Researcher: The target is a transcriptional regulator from Rhodobacterales: MSVDFEKSTDGNIVMRPVIGWTPFVAFGMACGLRIEFVQNEEHLQAALKNERKPDAAQIVLTPQQAELLAQDLMKMVQTASVRPDGQGE

The starting nanobody, numbered sequentially like the target, is: QVQLVESGGRLVQTGGSLRLSCAASGDTFSITVYGWFRQAPGKEREFVAAIYTSGGTTYYADSVAGRFTISRDNAKNTVALQMNSLKPEDTAIYYCAARGEGGNILEYDYWGQGTQVTVSS

Structure prediction before any mutation:
Amino acid sequence: MSVDFEKSTDGNIVMRPVIGWTPFVAFGMACGLRIEFVQNEEHLQAALKNERKPDAAQIVLTPQQAELLAQDLMKMVQTASVRPDGQGE
Amino acid sequence: QVQLVESGGRLVQTGGSLRLSCAASGDTFSITVYGWFRQAPGKEREFVAAIYTSGGTTYYADSVAGRFTISRDNAKNTVALQMNSLKPEDTAIYYCAARGEGGNILEYDYWGQGTQVTVSS
Repeated sequence: MSVDFEKSTDGNIVMRPVIGWTPFVAFGMACGLRIEFVQNEEHLQAALKNERKPDAAQIVLTPQQAELLAQDLMKMVQTASVRPDGQGE
Repeated sequence: QVQLVESGGRLVQTGGSLRLSCAASGDTFSITVYGWFRQAPGKEREFVAAIYTSGGTTYYADSVAGRFTISRDNAKNTVALQMNSLKPEDTAIYYCAARGEGGNILEYDYWGQGTQVTVSS
């Protein structure tokens, strides 16, 4: 079953660039993550000028969820670093 | 702790080029983001450019995009700002900044003392 991605009125997948993250330990055992992002280039420029704050989301993960997510992210980085024809770097 | 020292600021003519450098020392392995800021007389300090230490992703203020380039030296402990097509409006003290935790490009923990750039008409 495929993921039902959020889409704009134009049918494009909505993409919000990340500009920051802050990991933290919650309640002594949980893995917290604050992610900061912008809606678009106009928002980025306003945030750089201190005129508008970035948007943020805060989530909590169990240590097991955090480990599995980290593994998935590292796999994705390796895939994104490979050229389209399968050659690295 | 991290110490940052900027260099390269000088007087240049409009349309000229200048390369600023920032040397980082101390606990530099923890740094995730380097940034350049500037402050003109009577104005608030403003963002110029930032670069992640991993992967090299860059960000620029729209006032400098296409004219300035932030980069890291292969030696890993310096960051540079190449400034082309300079305008009198670029006259300012330029500050190097670094963040030691997380990846936020807007908030920095360490600041240099600045280097003066003056662009004459």

All structures and binding outcomes here are computed, not measured.

The first mutation is Gly103 to Asn, in the binder's CDR3. The glycine makes a backbone-to-backbone hydrogen bond with the target's Trp21. Which way does predicted binding move?

Modeller: Sharply downward. The mutant has no reliable placement on the target. Pairing backbones here may need glycine's small size or flexibility.

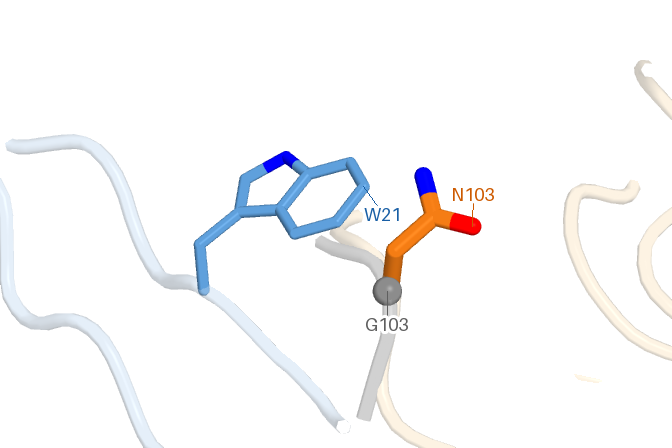
Gly103 to Asn beside Trp21, with the old side chain gray, the new one orange and target residues blue. Only one of the repeated predictions is pictured each time, with dashes for its possible hydrogen bonds; some don't hold up in repeat predictions, and the text doesn't count them.

Researcher: Next door, Asn104 hydrogen-bonds to the target's Glu36. Does Asn104 to Ser outperform the starting design?

Modeller: Yes, it is predicted to, and becomes the running best. Serine gives up that bond and only brushes the target's Ile19, Gly20, Trp21 and Glu36, so the contacts don't explain the gain.

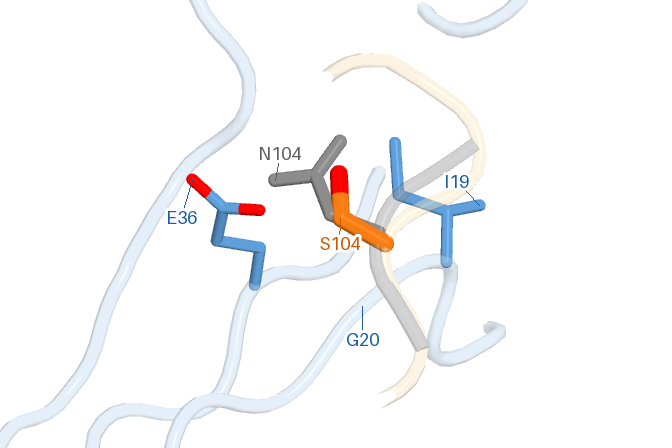
Asn104 to Ser, with the target's Ile19, Gly20 and Glu36.

Researcher: Is Gly103 to Pro, at the backbone link to the target's Trp21, bad news for binding?

Modeller: Yes, very bad news in the prediction. Proline keeps the bond and rests against Trp21, but the binder's Tyr52 loses its own contact with that tryptophan. The rigid ring probably distorts the fit.

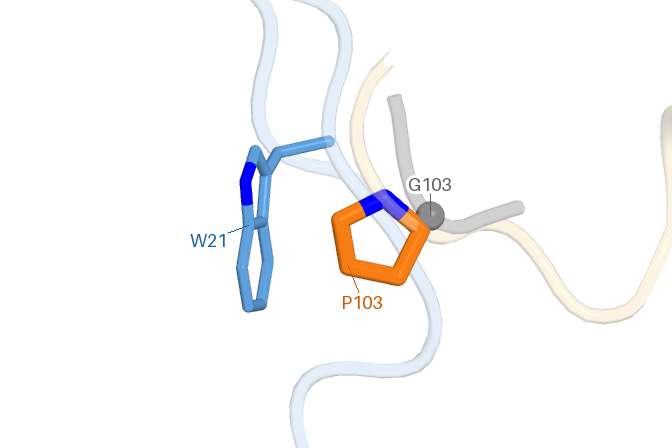
Gly103 to Pro, with the target's Trp21.

Researcher: Ser104 only grazes the target. If the running best acquires Ser104 to Ala, where does binding go?

Modeller: Downward, by the prediction. Alanine grazes the same residues, while the binder's Leu106 loses contact with the target's Ile19. The serine hydroxyl may matter even without a steady hydrogen bond.

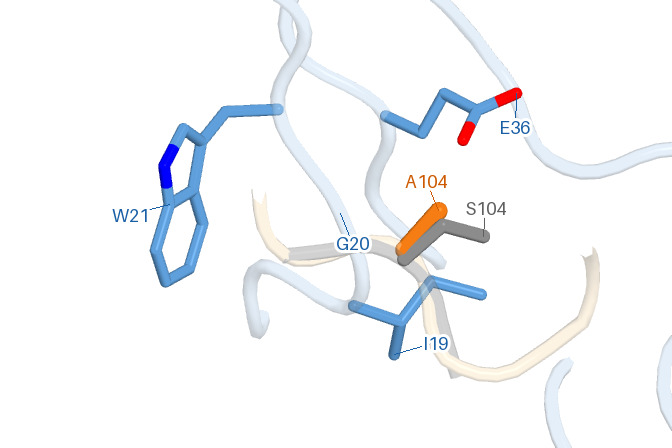
Ser104 to Ala, with the target's Ile19, Gly20, Trp21 and Glu36.

Researcher: Does Ser104 to Tyr, at that same lightly touching position, outperform the running best?

Modeller: Yes, its computed binding is better, and it is carried forward. Tyrosine lies against the target's Ile19, Gly20, Glu36 and Pro54. The binder's Glu101 gains contact with the target's Pro23, though Leu106 leaves the target's Ile19. The ring seems to cover surface that serine cannot reach, while retaining a hydroxyl.

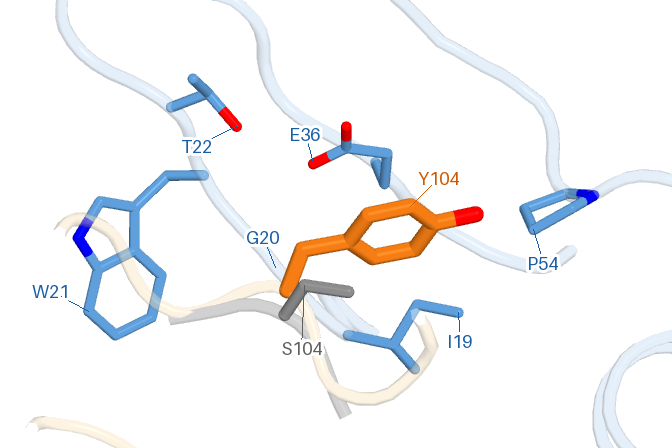
Ser104 to Tyr, with target residues including Ile19, Gly20, Glu36 and Pro54.

Researcher: Tyr104 now sits on that patch around the target's Glu36. Is Tyr104 to Phe bad news?

Modeller: Yes, the predicted loss is large. Phenylalanine only skims Glu36, although the binder's Tyr59 picks up the target's Ile19. As with serine and alanine, removing a hydroxyl hurts, perhaps because a polar tip suits the neighbouring acid.

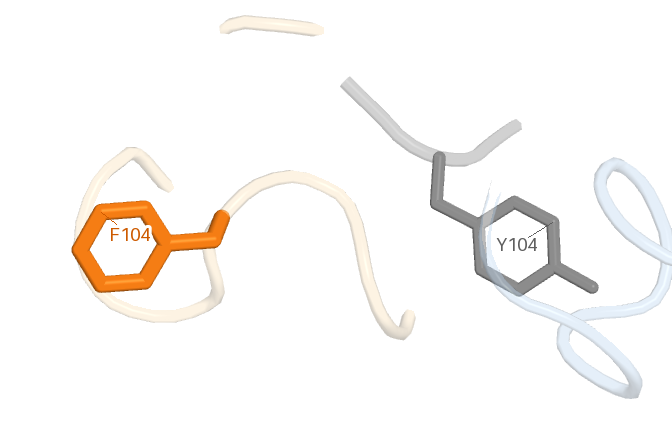
Tyr104 to Phe, with the old binder overlaid on the new pose and no target residue near enough to draw.

Researcher: Suppose Tyr104 to Trp replaces the ring on that patch. Which way does binding move?

Modeller: Far downward, computationally, with no dependable binding arrangement. Tryptophan is bulkier and has no hydroxyl, and either difference could be responsible.

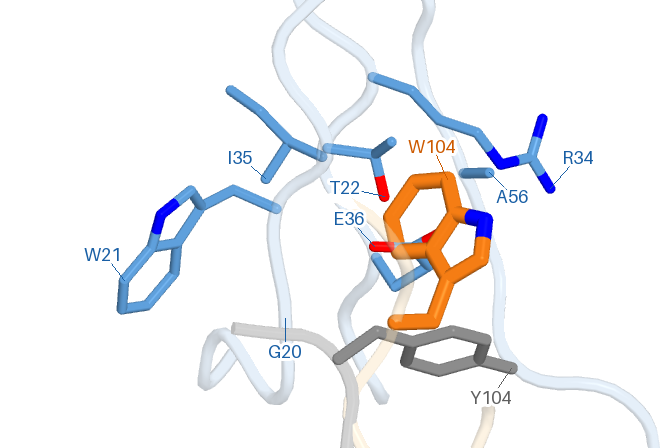
Tyr104 to Trp, overlaid on the earlier pose, with target residues including Gly20, Arg34 and Glu36.

Researcher: CDR3's Ile105 pairs its backbone with the target's Ile19 and also nestles against it. Does Ile105 to Leu outperform the running best?

Modeller: No, it is predicted to underperform badly. The binder shifts, and leucine loses Ile19, only grazing the target's Glu36, Leu48 and Pro54. The binder's Tyr52, Ser54 and Tyr59 find new contacts, but its framework residues Tyr60 and Asp62 lose their backbone hydrogen bonds to the target's Gln45. Isoleucine's branch near the backbone favors an extended shape, which probably supports pairing with the target strand.

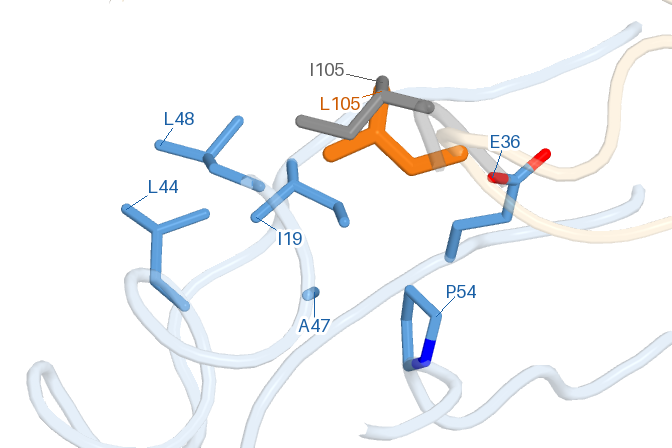
Ile105 to Leu, with the old binder overlaid on the new pose and target residues including Ile19, Leu48 and Pro54.

Researcher: Gly102, also in CDR3, lightly touches the target's Trp21, Thr22 and Pro23. Is Gly102 to Arg bad news?

Modeller: Yes, modelled binding falls steeply. Arginine hydrogen-bonds to the target's Thr22 and forms a salt bridge with Glu36, but approaches the like-charged Arg34. The binder's Leu106 regains the target's Ile19, yet its Arg99, Glu101 and Gly103 lose their links to the target's Thr22, Pro23 and Trp21, respectively. The new contacts apparently cost the loop its seating.

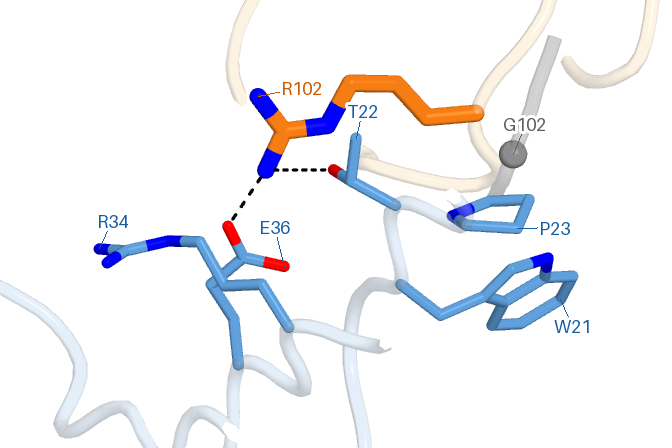
Gly102 to Arg, with the target's Trp21, Thr22, Pro23, Arg34 and Glu36.

Researcher: And where does binding go with Gly102 to Asn, at the same glancing contact?

Modeller: Well downward in the prediction. Asparagine leans on the target's Thr22, and the binder's Arg99 and Glu101 again lose their partners. Since a neutral residue does this too, crowding or lost flexibility is a likelier cause than charge alone.

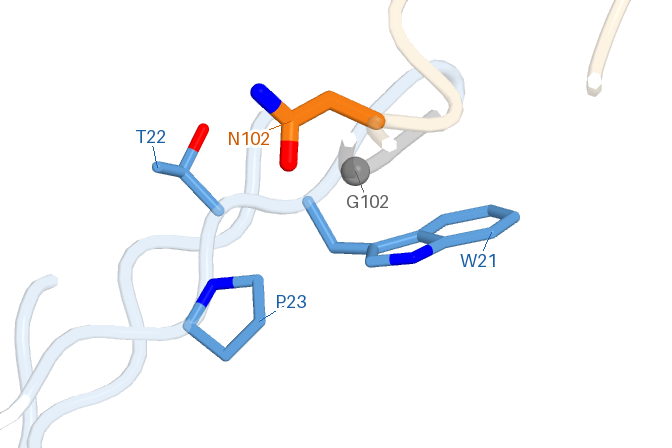
Gly102 to Asn, with the target's Trp21, Thr22 and Pro23.

Researcher: In CDR2, Tyr52 hydrogen-bonds to the backbone of the target's Ile19 and rests on Trp21. Does Tyr52 to Leu outperform the running best?

Modeller: No, it is expected to bind far worse. Leucine makes no lasting contact, and the binder's Tyr104 loses the target's Pro54, though Leu106 recovers the target's Ile19. The site seems to use both tyrosine's aromatic ring and its hydroxyl.

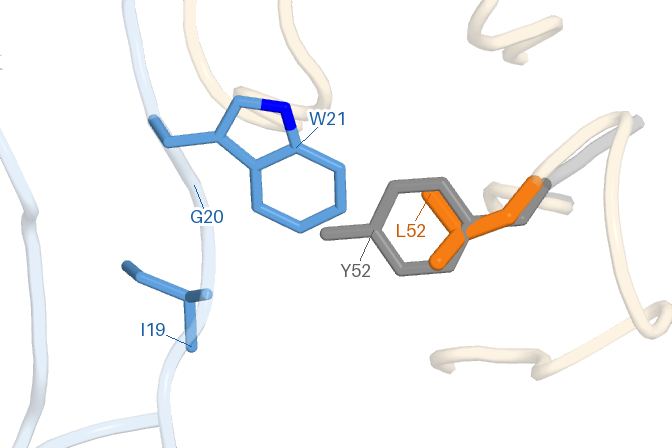
Tyr52 to Leu, with the target's Ile19, Gly20 and Trp21.

Researcher: Is Ile105 to Pro, where the binder pairs with the target's Ile19, bad news?

Modeller: Yes, predicted binding is much poorer, and no convincing complex emerges. Proline lacks a backbone NH and kinks the chain, which would hinder strand pairing.

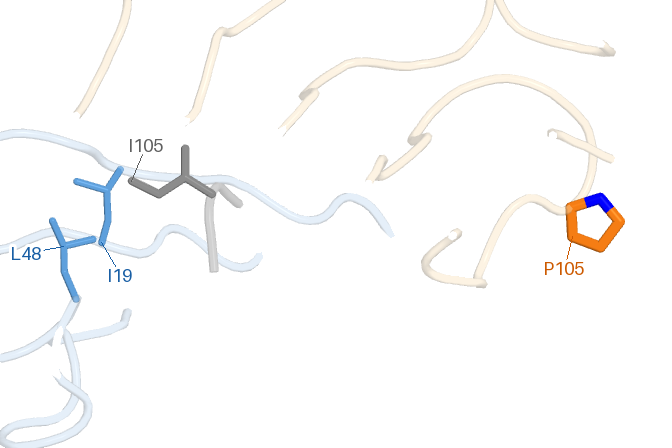
Ile105 to Pro, overlaid on the earlier pose, with the target's Ile19 and Leu48.

Researcher: Gly103 still bonds to the backbone of the target's Trp21. Which way does Gly103 to Ala move binding?

Modeller: Steeply downward, according to the prediction, leaving the binder's position uncertain. Even a methyl group appears too much here.

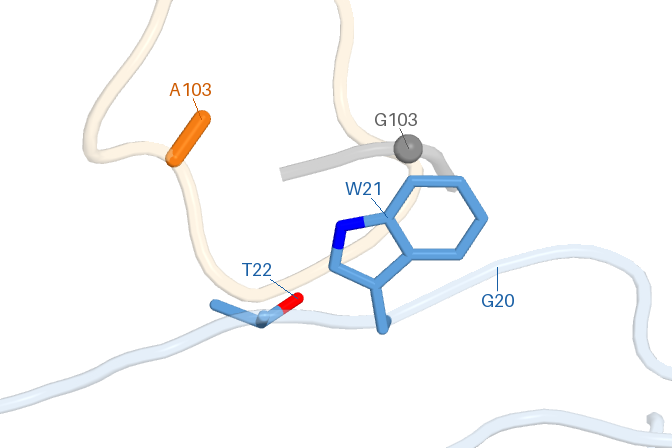
Gly103 to Ala, overlaid on the earlier pose, with the target's Gly20, Trp21 and Thr22.

Researcher: Does Gly103 to Ser, at that same backbone bond, outperform the running best?

Modeller: No, it falls far short in predicted binding, again without a trustworthy pose. A hydroxyl seems no substitute for glycine's compactness and freedom to bend.

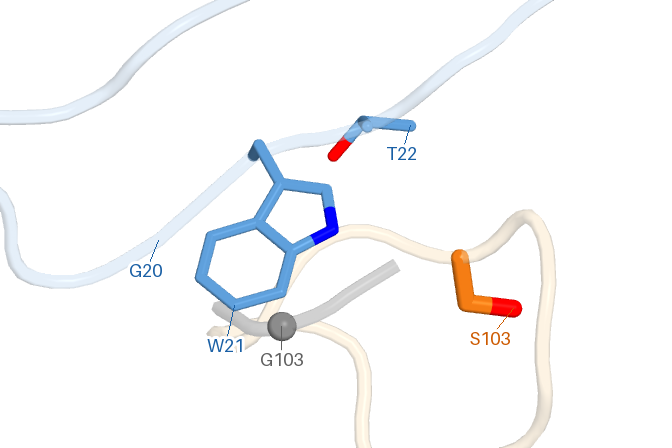
Gly103 to Ser, overlaid on the earlier pose, with the target's Gly20, Trp21 and Thr22.

Researcher: Arg99, early in CDR3, hydrogen-bonds to the target's Thr22. Is Arg99 to Asn bad news?

Modeller: Yes, the computed drop is large, and the mutant finds no clear docking position. Asparagine can donate hydrogen bonds, but may be too short to reach Thr22.

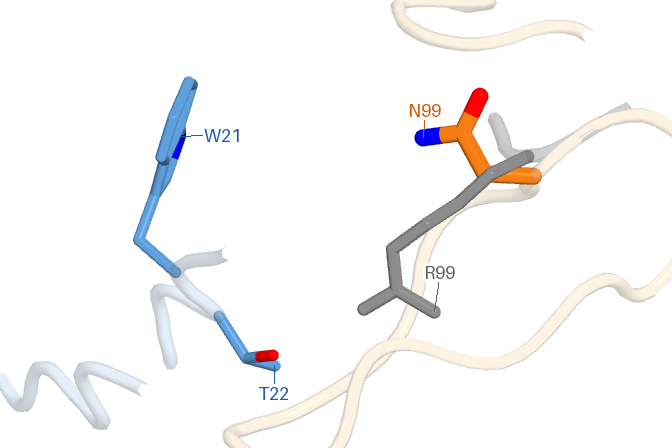
Arg99 to Asn, overlaid on the earlier pose, with the target's Trp21 and Thr22.

Researcher: CDR3's Leu106 sits against the target's helical Ala47 and Leu48, and its Pro54. Where does Leu106 to Phe take binding?

Modeller: A long way down, as modelled, with no well-defined complex. Phenylalanine is hydrophobic too, so its larger, flat ring is probably a poor match in shape.

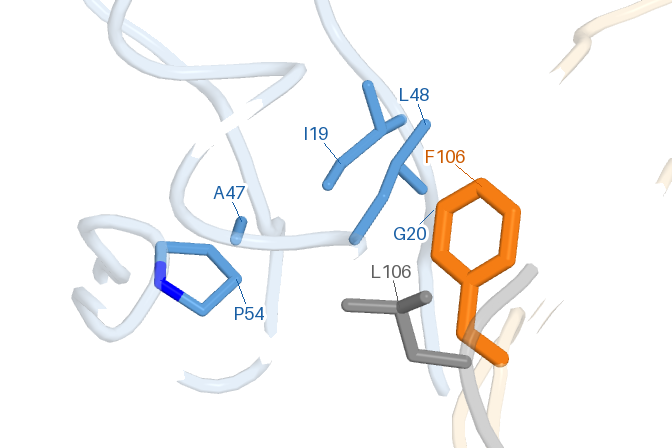
Leu106 to Phe, overlaid on the earlier pose, with target residues including Ala47, Leu48 and Pro54.

Researcher: Does Arg99 to Phe, at the hydrogen bond to the target's Thr22, outperform the running best?

Modeller: No, it is predicted to do much worse, and its placement is unresolved. Together with the asparagine mutant, this suggests a need for arginine's long polar reach, or possibly its charge.

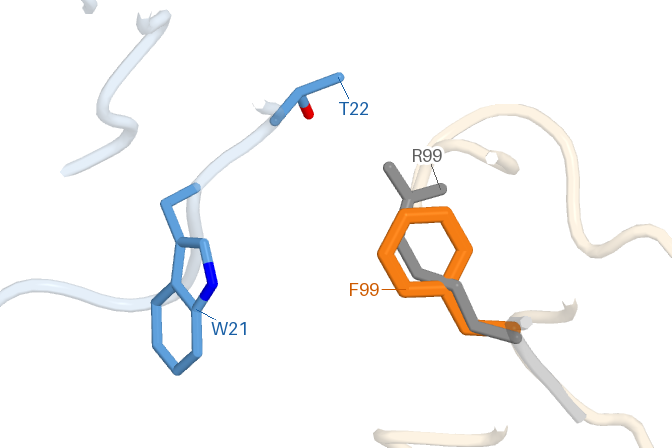
Arg99 to Phe, overlaid on the earlier pose, with the target's Trp21 and Thr22.

Researcher: Is Gly103 to Val, opposite the backbone of the target's Trp21, bad news?

Modeller: Yes, expected binding drops heavily, and no credible pose appears. Branched valine presumably restricts the loop, as the other replacements for this glycine seem to.

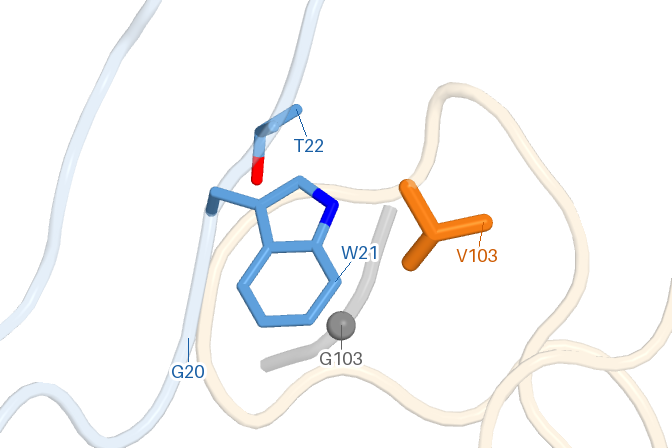
Gly103 to Val, overlaid on the earlier pose, with the target's Gly20, Trp21 and Thr22.

Researcher: Which design is best overall?

Modeller: The one whose only net mutation is Asn104 to Tyr, reached through serine. It is predicted to bind far better than the start, with moderate confidence in the interface. Its sequence is: QVQLVESGGRLVQTGGSLRLSCAASGDTFSITVYGWFRQAPGKEREFVAAIYTSGGTTYYADSVAGRFTISRDNAKNTVALQMNSLKPEDTAIYYCAARGEGGYILEYDYWGQGTQVTVSS

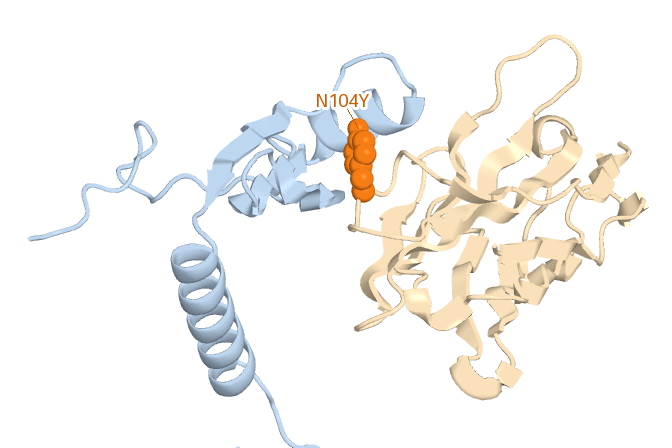
The whole final complex, with the target pale blue, the binder pale orange and the changed side chain, Tyr104, as orange spheres.

Researcher: What does this target want from a binder?

Modeller: The predictions favor a CDR3 that pairs with the target's strand from Ile19 to Trp21, using the backbones of Gly103 and Ile105. On the binder, they favor glycine's flexibility at 102 and 103, tyrosine's ring and hydroxyl at 104, isoleucine's branching at 105 and leucine's compact hydrophobic shape at 106. Arg99 supplies a long hydrogen-bond donor and Tyr52 a hydroxyl-bearing ring. The binder's Glu101 meets the target's Pro23, and framework residues Phe47, Tyr60 and Asp62 hold the target helix at Gln45, Leu48 and Lys49, though no mutant tests those four binder positions.

The predictions argue against replacing either glycine, putting proline in the paired stretch, removing the hydroxyl at 104, or adding bulkier rings at 104 or 106. They also discourage gaining a contact at the expense of those that seat the loop.